The site on this GNAT family acetyltransferase from Pontibacillus halophilus posed a problem of mixed chemistry. Its helices and an adjoining proline-containing loop placed nonpolar side chains among polar and charged ones, and a binder had to cover the former without stranding the latter away from water. The starting design, a 71-residue minibinder, met this surface with four strands and a loop near its N terminus.

Target sequence: MNWHIRSYSQLTVEELHMIIKERVNVFVVEQQCPYPEVDGADPEAIHIWMEDEGQLAAYCRIFRGGVRYDKASIGRTLVTQGYRGRGYGRLVFQEGINQIKNLFGERCIQIQAQAYLKSFYESFGFQAISETYLDDGIPHIDMVIN

Starting binder sequence: NFEHYVFLFKFKGKSYVGVLIYNKETGKGYFSVINSKGRYEYFEFKLKLDVKSEESLKKVIKLIKEYLENQ

The two are predicted to dock like this:
């Protein structure tokens, strides 16, 4: 297993293509949600992923405070289809938290969570700060850890 | 029901990743592109495409290039 942590300028276009392909597969195709998944925010993010046997297994992107929210944030957390059920989602999300601390010196994190994952994020210490709402037809809840 | 493509292309010496989402029943879709320097473009379109062929992907890339040329 190999970890990769890249600013946008450090990504090759092939790495960017791989990341976007897997994000579209998960957030657009699997979720049946045809929205513009490339949202213009990628140049401001640190991109974090784990490879297993040469394949992208898990990914997230992180932002320092003042970019998406006043707090730092983590988004686009995914595990690719062939690697689910192995705890990789927990590993990549925890790595996102660790890198926010290591790279940005920040502990406070806000996320826009899909509502069905509320308990997963609560297990890291996140707490809901909103009611459930629809975003592109999918239930979401805002959550923070301080 | 929709079709999707994520693809690499080059235009005027810059590399881009493009995303096409297309409803083949209505002919409505969108594409977004981002280049290696972080330039981002998004637009919606209505166009009759046969998106199951490589020829259709070439047509989409041509449309994207024409859009980028006019910016």
């Amino acid at each position: 297993m190999n970890w990769h942590i890249r600013s946008y300028s450090q990504l090759t276009v092939e790495e960017l293509h791989m990341i976007i392909k897997e994000r579209v597969n998960v957030f657009v195709v699997e979720q049946q949600c045809p929205y513009p998944e490339v949202d213009g925010a990628d140049p401001e993010a640190i991109h974090i992923w784990m490879e297993d046997e040469g394949q992208l297994a898990a990914y997230c992107r992180i932002f320092r405070g003042g970019v998406r929210y006043d707090k730092a944030s983590i988004g686009r957390t995914l595990v690719t289809q062939g690697y689910r059920g192995r705890g990789y989602g927990r590993l990549v999300f925890q790595e996102g938290i660790n890198q926010i601390k290591n790279l940005f010196g920040e502990r406070c994190i806000q996320i826009q969570a899909q509502a069905y994952l509320k308990s997963f994020y609560e297990s890291f210490g996140f707490q809901a700060i909103s009611e459930t709402y629809l975003d592109d037809g999918i239930p979401h809840i805002d959550m923070v850890i301080n | 029901n929709f079709e999707h493509y994520v693809f690499l292309f080059k235009f005027k010496g810059k590399s881009y990743v493009g995303v096409l989402i297309y409803n083949k029943e209505t002919g409505k879709g969108y594409f977004s592109v981002i280049n290696s320097k972080g330039r981002y473009e998004y637009f919606e379109f209505k166009l009759k495409l046969d998106v199951k062929s490589e020829e259709s992907l070439k047509k989409v890339i041509k449309l994207i290039k024409e859009y980028l040329e006019n910016q």

All structures and effects on binding described here were computed, and none was measured. Each mutant carried one replacement in the binder and was compared with the parent, meaning the best design up to that point.

## Mutant 1: V17N

Binder V17, in the second strand, rested against the target's helical residues L16, H17 and I20. With asparagine in its place, the mutant ranked far worse than the parent. No reliable binding geometry emerged, so its contacts could not be assigned. A polar amide probably suited this largely nonpolar patch poorly, since it would give up water with few hydrogen bonds in return.

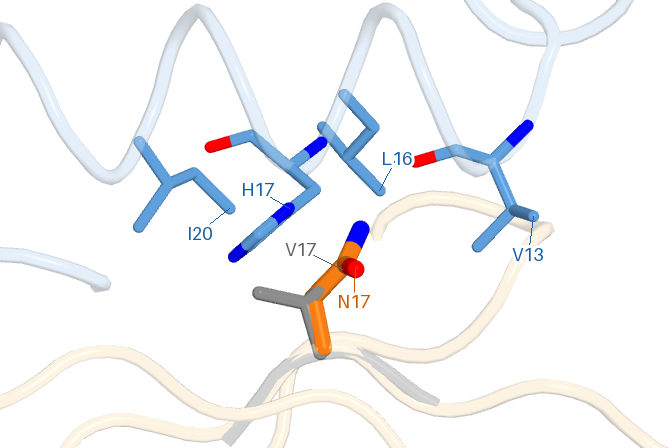
V17N laid onto the parent's pose near target V13, L16, H17 and I20, with the old side chain gray, the new one orange and target residues blue. Here and below, any dashes link polar atoms that lie close in one sampled model; the text goes by what most predictions agree on, which may be fewer bonds.

## Mutant 2: L8Y

The next replacement put tyrosine at binder L8, a first-strand residue that touched target V13 and H17. It was predicted to be strongly deleterious. The complex could not be modelled with confidence, and the longer, rigid ring may simply have lacked room against the helix.

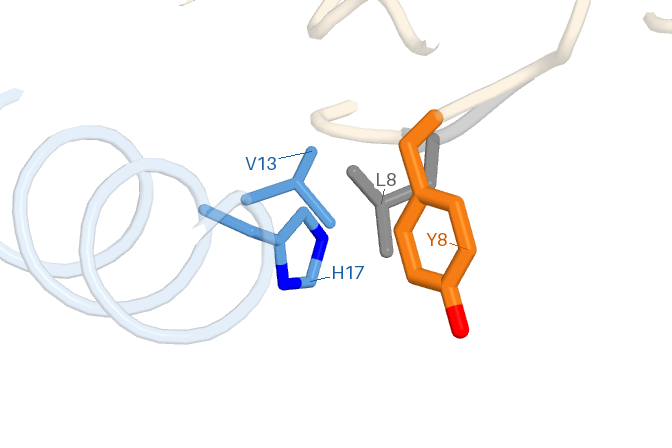
L8Y beside target V13 and H17.

## Mutant 3: S15D

Binder S15 lay in the second strand against target V13. The aspartate mutant outperformed the parent in silico and became the new parent. D15 still touched V13, while binder L8 lost its contact with that residue. No new salt bridge or hydrogen bond to the target appeared, so the contacts left the gain unexplained.

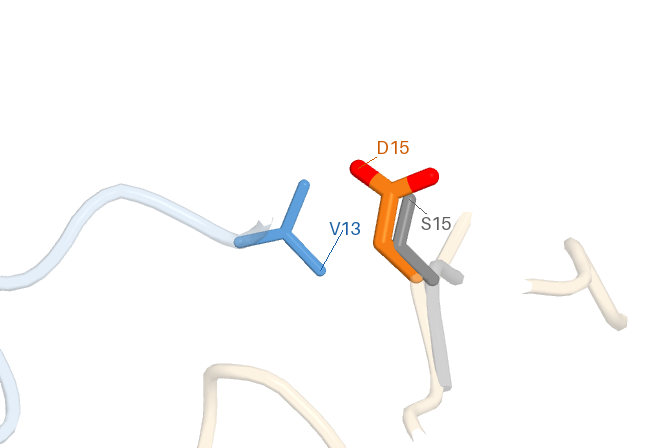
S15D next to target V13.

## Mutant 4: F2W

In the binder's N-terminal loop, F2 contacted target V28, Q32 and P34, where a helix gave way to a loop. Tryptophan here was expected to make a weaker binder, and the parent was kept. W2 touched only P34, suggesting that the larger indole could not settle where the phenyl ring had.

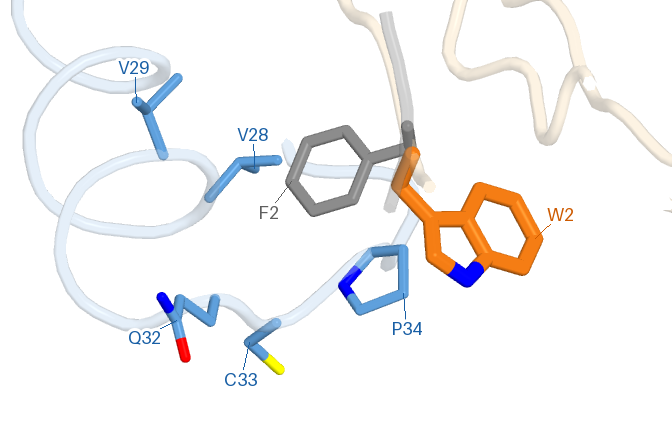
F2W with target V28, V29, Q32, C33 and P34.

## Mutant 5: F2D

Aspartate was then substituted for the same phenylalanine, which lay across target V28, Q32 and P34. This mutant was predicted to bind much worse. D2 made no lasting contact with the target. Amid other shifts, binder V17 lost target I20 and binder V19 lost target V24. A short, charged side chain presumably favored water and left the nonpolar patch uncovered.

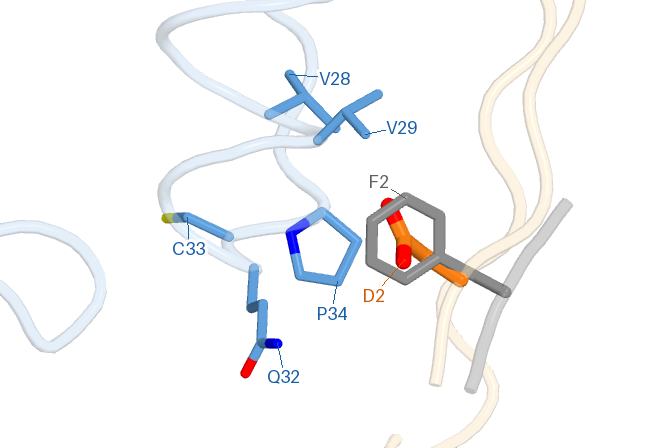
F2D near target V28, V29, Q32, C33 and P34.

## Mutant 6: N35R

Binder N35, in the third strand, formed a backbone hydrogen bond with target Y8. Its arginine mutant underperformed by a wide margin in silico. The hydrogen bond survived, but the binder's first strand gained contacts while its V17 and V19 lost target I20 and V24. The long side chain may have altered how the sheet sat, although the contacts did not show how.

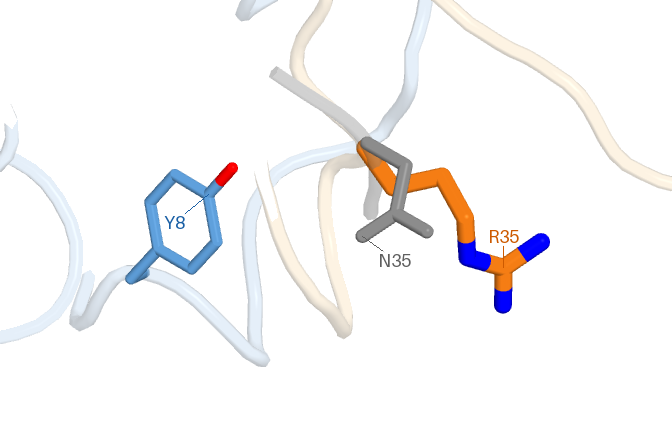
N35R and target Y8.

## Mutant 7: I34L

Leucine replaced its isomer at binder I34, a third-strand residue that reached target Y8, V38 and P43. The change was predicted to be deleterious. L34 kept only V38, and contacts gained elsewhere did not compensate. Because the two side chains have the same volume, shape was the likely cause: isoleucine branches at the beta carbon, and leucine one carbon farther out.

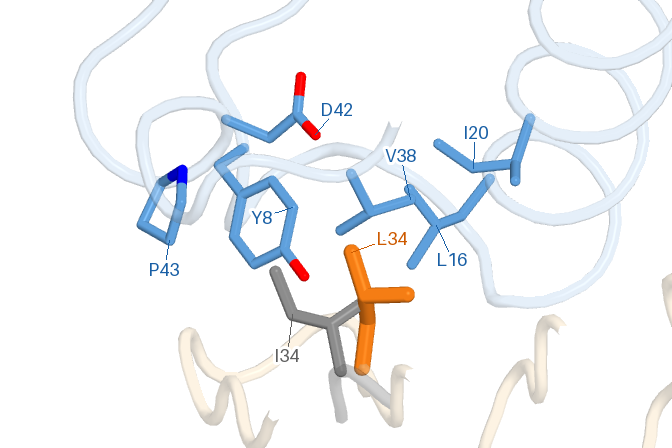
I34L among target Y8, L16, I20, V38, D42 and P43.

## Mutant 8: H4Y

Binder H4, in the first strand, touched target V29 and was exchanged for tyrosine. The mutant ranked worse than the parent. Y4 reached V28 as well as V29, but binder F2 lost its hold on target V28 and Q32. The larger ring appeared to gain surface at its neighbor's expense.

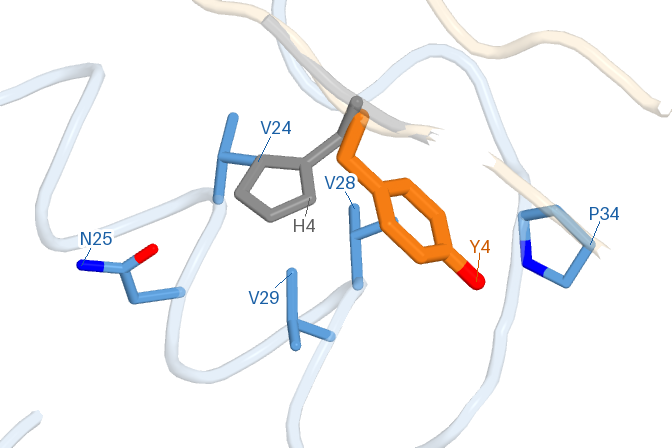
H4Y facing target V24, N25, V28, V29 and P34.

## Mutant 9: V19I

This replacement added one carbon to binder V19, which sat in the second strand against target V24. The mutant was expected to be a much weaker binder. I19 contacted target I20 and V38 instead of V24, and among other changes binder I34 lost target P43. The middle of the sheet seemed too closely fitted to accept extra bulk without rearranging.

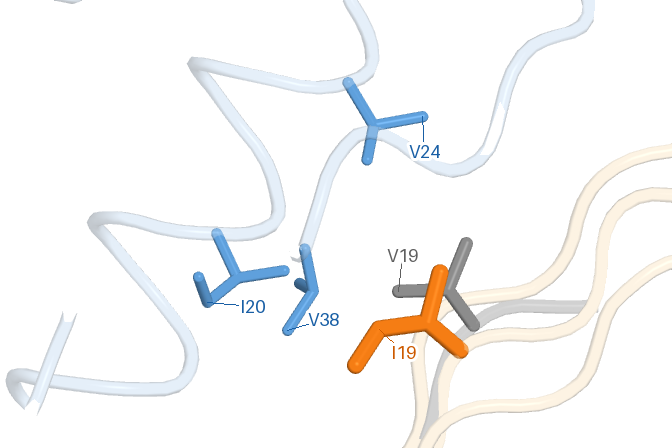
V19I with target I20, V24 and V38.

## Mutant 10: G38D

Binder G38, in the fourth strand, only grazed target Y8 and P43. Aspartate at this position was predicted to be highly deleterious. D38 remained at the fringe of Y8, while the lost contacts included binder I34 with target P43 and binder V19 with target V24. Glycine may have provided clearance, or a backbone conformation that aspartate adopts less readily.

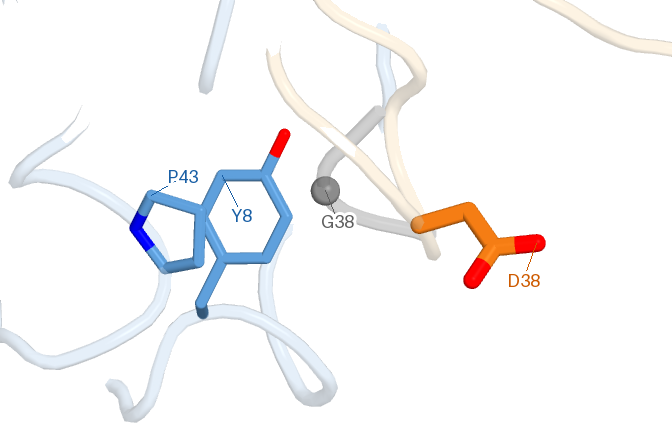
G38D close to target Y8 and P43.

## Mutant 11: F2H

Histidine offered a smaller, more polar ring in place of binder F2 and its contacts with target V28, Q32 and P34. The mutant underperformed in silico. H2 retained P34 alone, although binder I21 picked up target V28 and binder S32 picked up target V38. Aromatic character by itself was apparently insufficient.

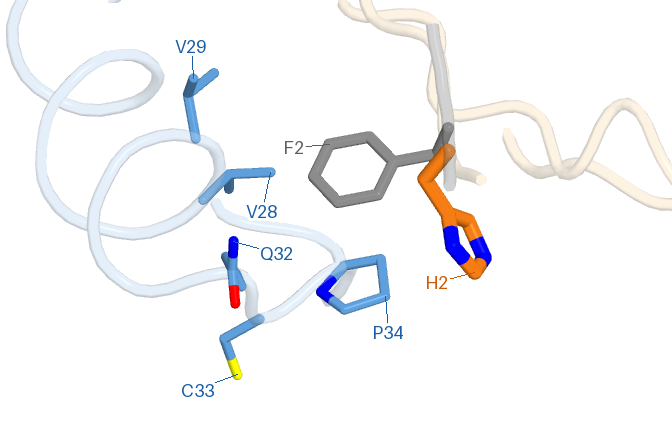
F2H alongside target V28, V29, Q32, C33 and P34.

## Mutant 12: F2Y

Tyrosine added just a hydroxyl group to binder F2, the ring bridging target V28, Q32 and P34. Binding was predicted to be worse than for the parent. Like tryptophan and histidine, Y2 kept only P34. The position seemed to favor both the dimensions of phenylalanine and its wholly nonpolar ring.

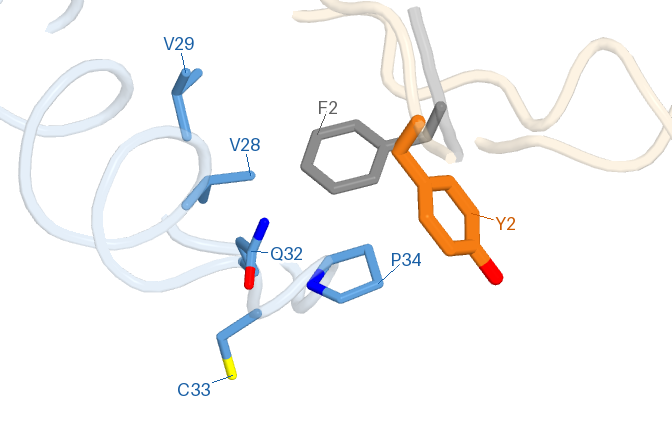
F2Y against target V28, V29, Q32, C33 and P34.

## Mutant 13: V17F

Phenylalanine was introduced at binder V17, opposite target L16, H17 and I20. The mutant ranked far below the parent, and no dependable model of the complex was obtained. Since this side chain was nonpolar, polarity could not account for both it and V17N. The bulky ring probably kept the strand from approaching the helix.

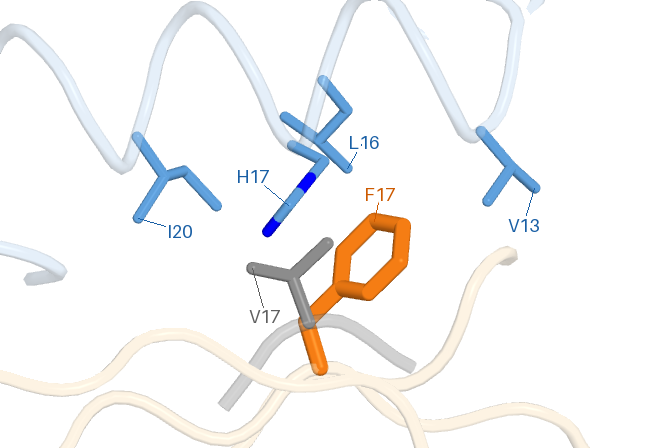
V17F near target V13, L16, H17 and I20.

## Mutant 14: Y42E

Binder Y42, in the fourth strand, lay against P36 of the target loop. With glutamate there, a much weaker binder was expected. E42 still touched P36, but binder V19 lost target V24, and binder Y30 lost a hydrogen bond to the backbone of target Y35. Aromatic faces pack well against proline rings, and a flexible acidic side chain was probably a poor substitute.

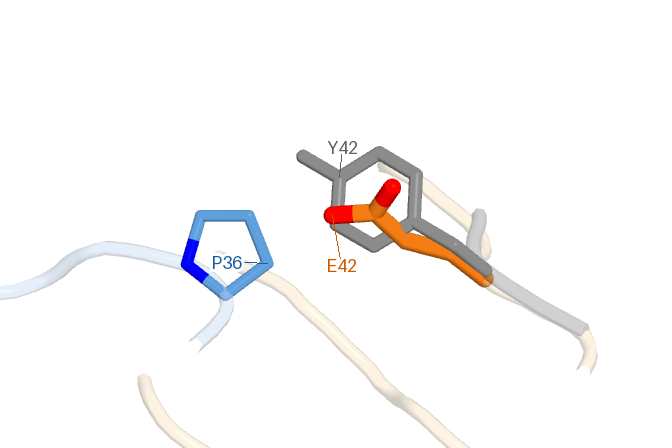
Y42E beside target P36.

## Mutant 15: I21M

Methionine replaced binder I21, a second-strand residue that touched target P34 in the parent. The replacement was predicted to be deleterious. M21 contacted target V28 instead, while binder F2 lost V28 and Q32, and binder Y30 lost P34. As with H4Y, a longer side chain appeared to intrude on the surface used by F2.

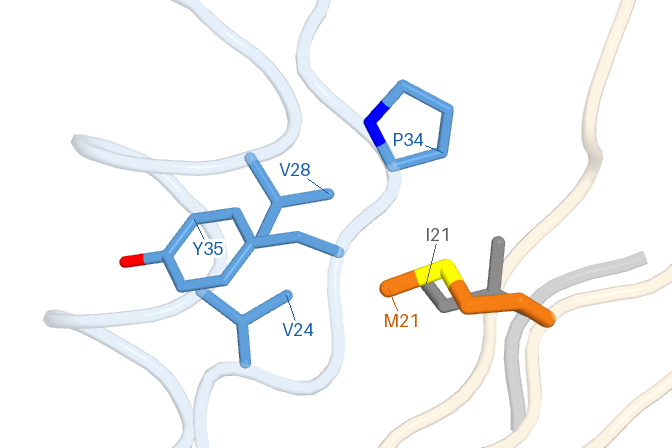
I21M with target V24, V28, P34 and Y35.

## Mutant 16: V17L

Leucine was a more conservative replacement for binder V17, the partner of target L16, H17 and I20. In silico, this mutant underperformed severely. L17 kept all of those partners, so lost contacts did not explain the result. Taken together, the asparagine, phenylalanine and leucine mutants suggested a need for valine's compact, beta-branched shape, which also favors strand conformations.

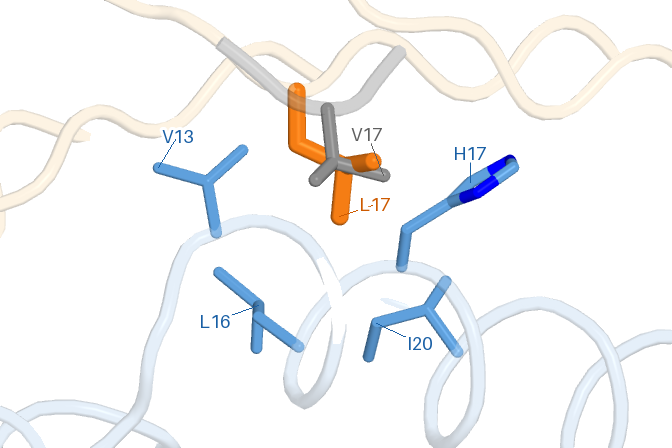
V17L facing target V13, L16, H17 and I20.

## Mutant 17: N35E

Glutamate was placed at binder N35, whose backbone was hydrogen-bonded to target Y8. The mutant was predicted to bind far worse. That bond persisted and contacts were added elsewhere, leaving no obvious defect at the interface. Arginine and glutamate had fared similarly despite opposite charges, which hinted that the short, neutral asparagine supported the binder's local conformation.

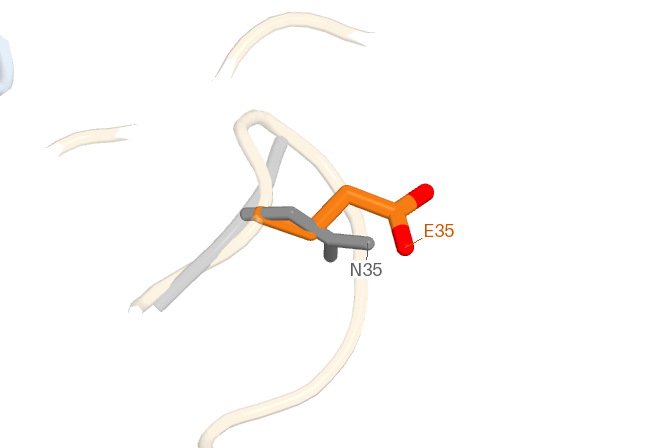
N35E, with no target residue near enough to be drawn.

## Mutant 18: F31I

Binder F31, in the third strand, had no persistent contact with the target. Its replacement by isoleucine was predicted to be beneficial, and this mutant became the parent. I31 also stayed clear of the target. Neighboring binder S32 gained a contact with target V38, while binder V6 lost its backbone hydrogen bond to target H17. The benefit was presumably indirect, perhaps through packing within the binder or isoleucine's preference for strands.

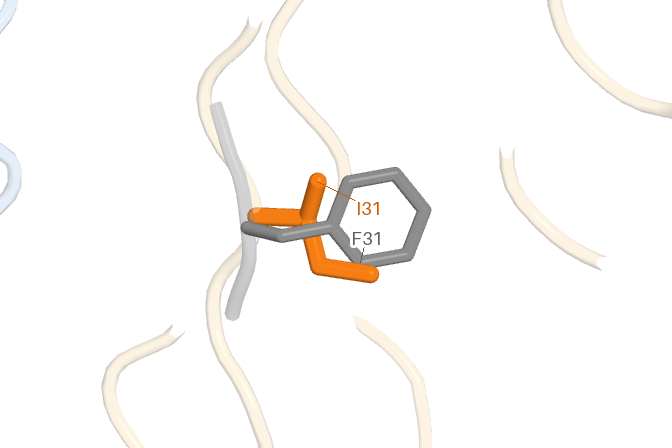
F31I, with no target residue within drawing range.

## Mutant 19: F2W

Tryptophan was tested at binder F2 again, now in the parent carrying S15D and F31I, where the phenylalanine still touched target V28, Q32 and P34. The mutant ranked worse and was not retained. W2 again contacted only P34, though binder I21 gained target V28. The repeated result suggested that the poor fit was local and independent of residue 31.

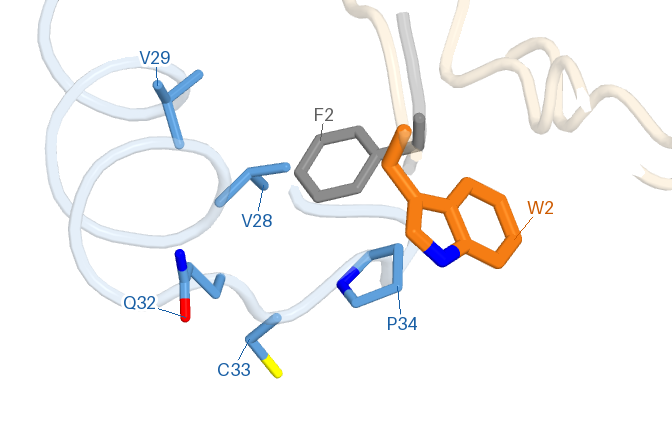
F2W in the later parent, with target V28, V29, Q32, C33 and P34.

## What the target favored

The best design overall was mutant 18, which combined S15D and F31I. It ranked far better than the starting design, and its interface was predicted with confidence.

Final binder sequence: NFEHYVFLFKFKGKDYVGVLIYNKETGKGYISVINSKGRYEYFEFKLKLDVKSEESLKKVIKLIKEYLENQ

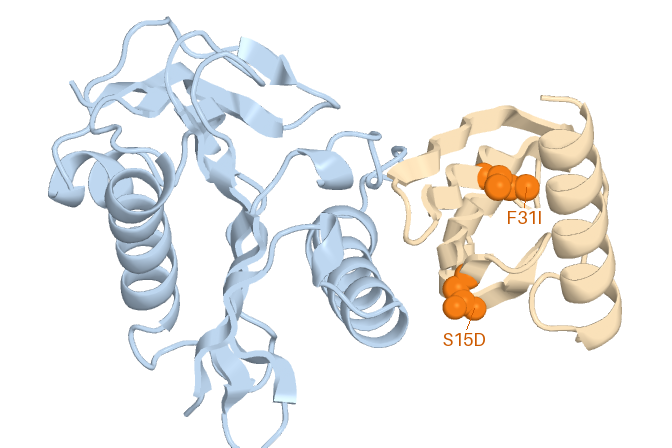
The final complex, with the target pale blue, the binder pale orange and the side chains that differ from the start shown as orange spheres.

Along the target's helical face, the predictions favored compact nonpolar side chains. Binder V17 covered target L16, H17 and I20, binder V19 met target V24, and binder L8 lay against target H17. Even one extra carbon at position 17 or 19 was predicted to be very costly, as was tyrosine at position 8.

Around target V28, Q32 and P34, the predictions favored phenylalanine at binder position 2, with H4 and I21 leaving it room. Farther along the target, they favored binder Y42 against P36 and the beta-branched I34 against Y8, V38 and P43, with asparagine and glycine kept at binder positions 35 and 38. Binder V6, on target K21 and V24, and binder Y40, on target V38, D39 and G40, also contributed contacts, but their preferences went untested.

The changes to avoid, according to these predictions, were added bulk at closely fitted positions, polar groups on the nonpolar patches, and charges at binder positions 2, 35, 38 and 42. New contacts were a poor guide when they displaced existing ones. The favored design kept its main packing side chains and differed only by an aspartate beside target V13 and an isoleucine away from the interface.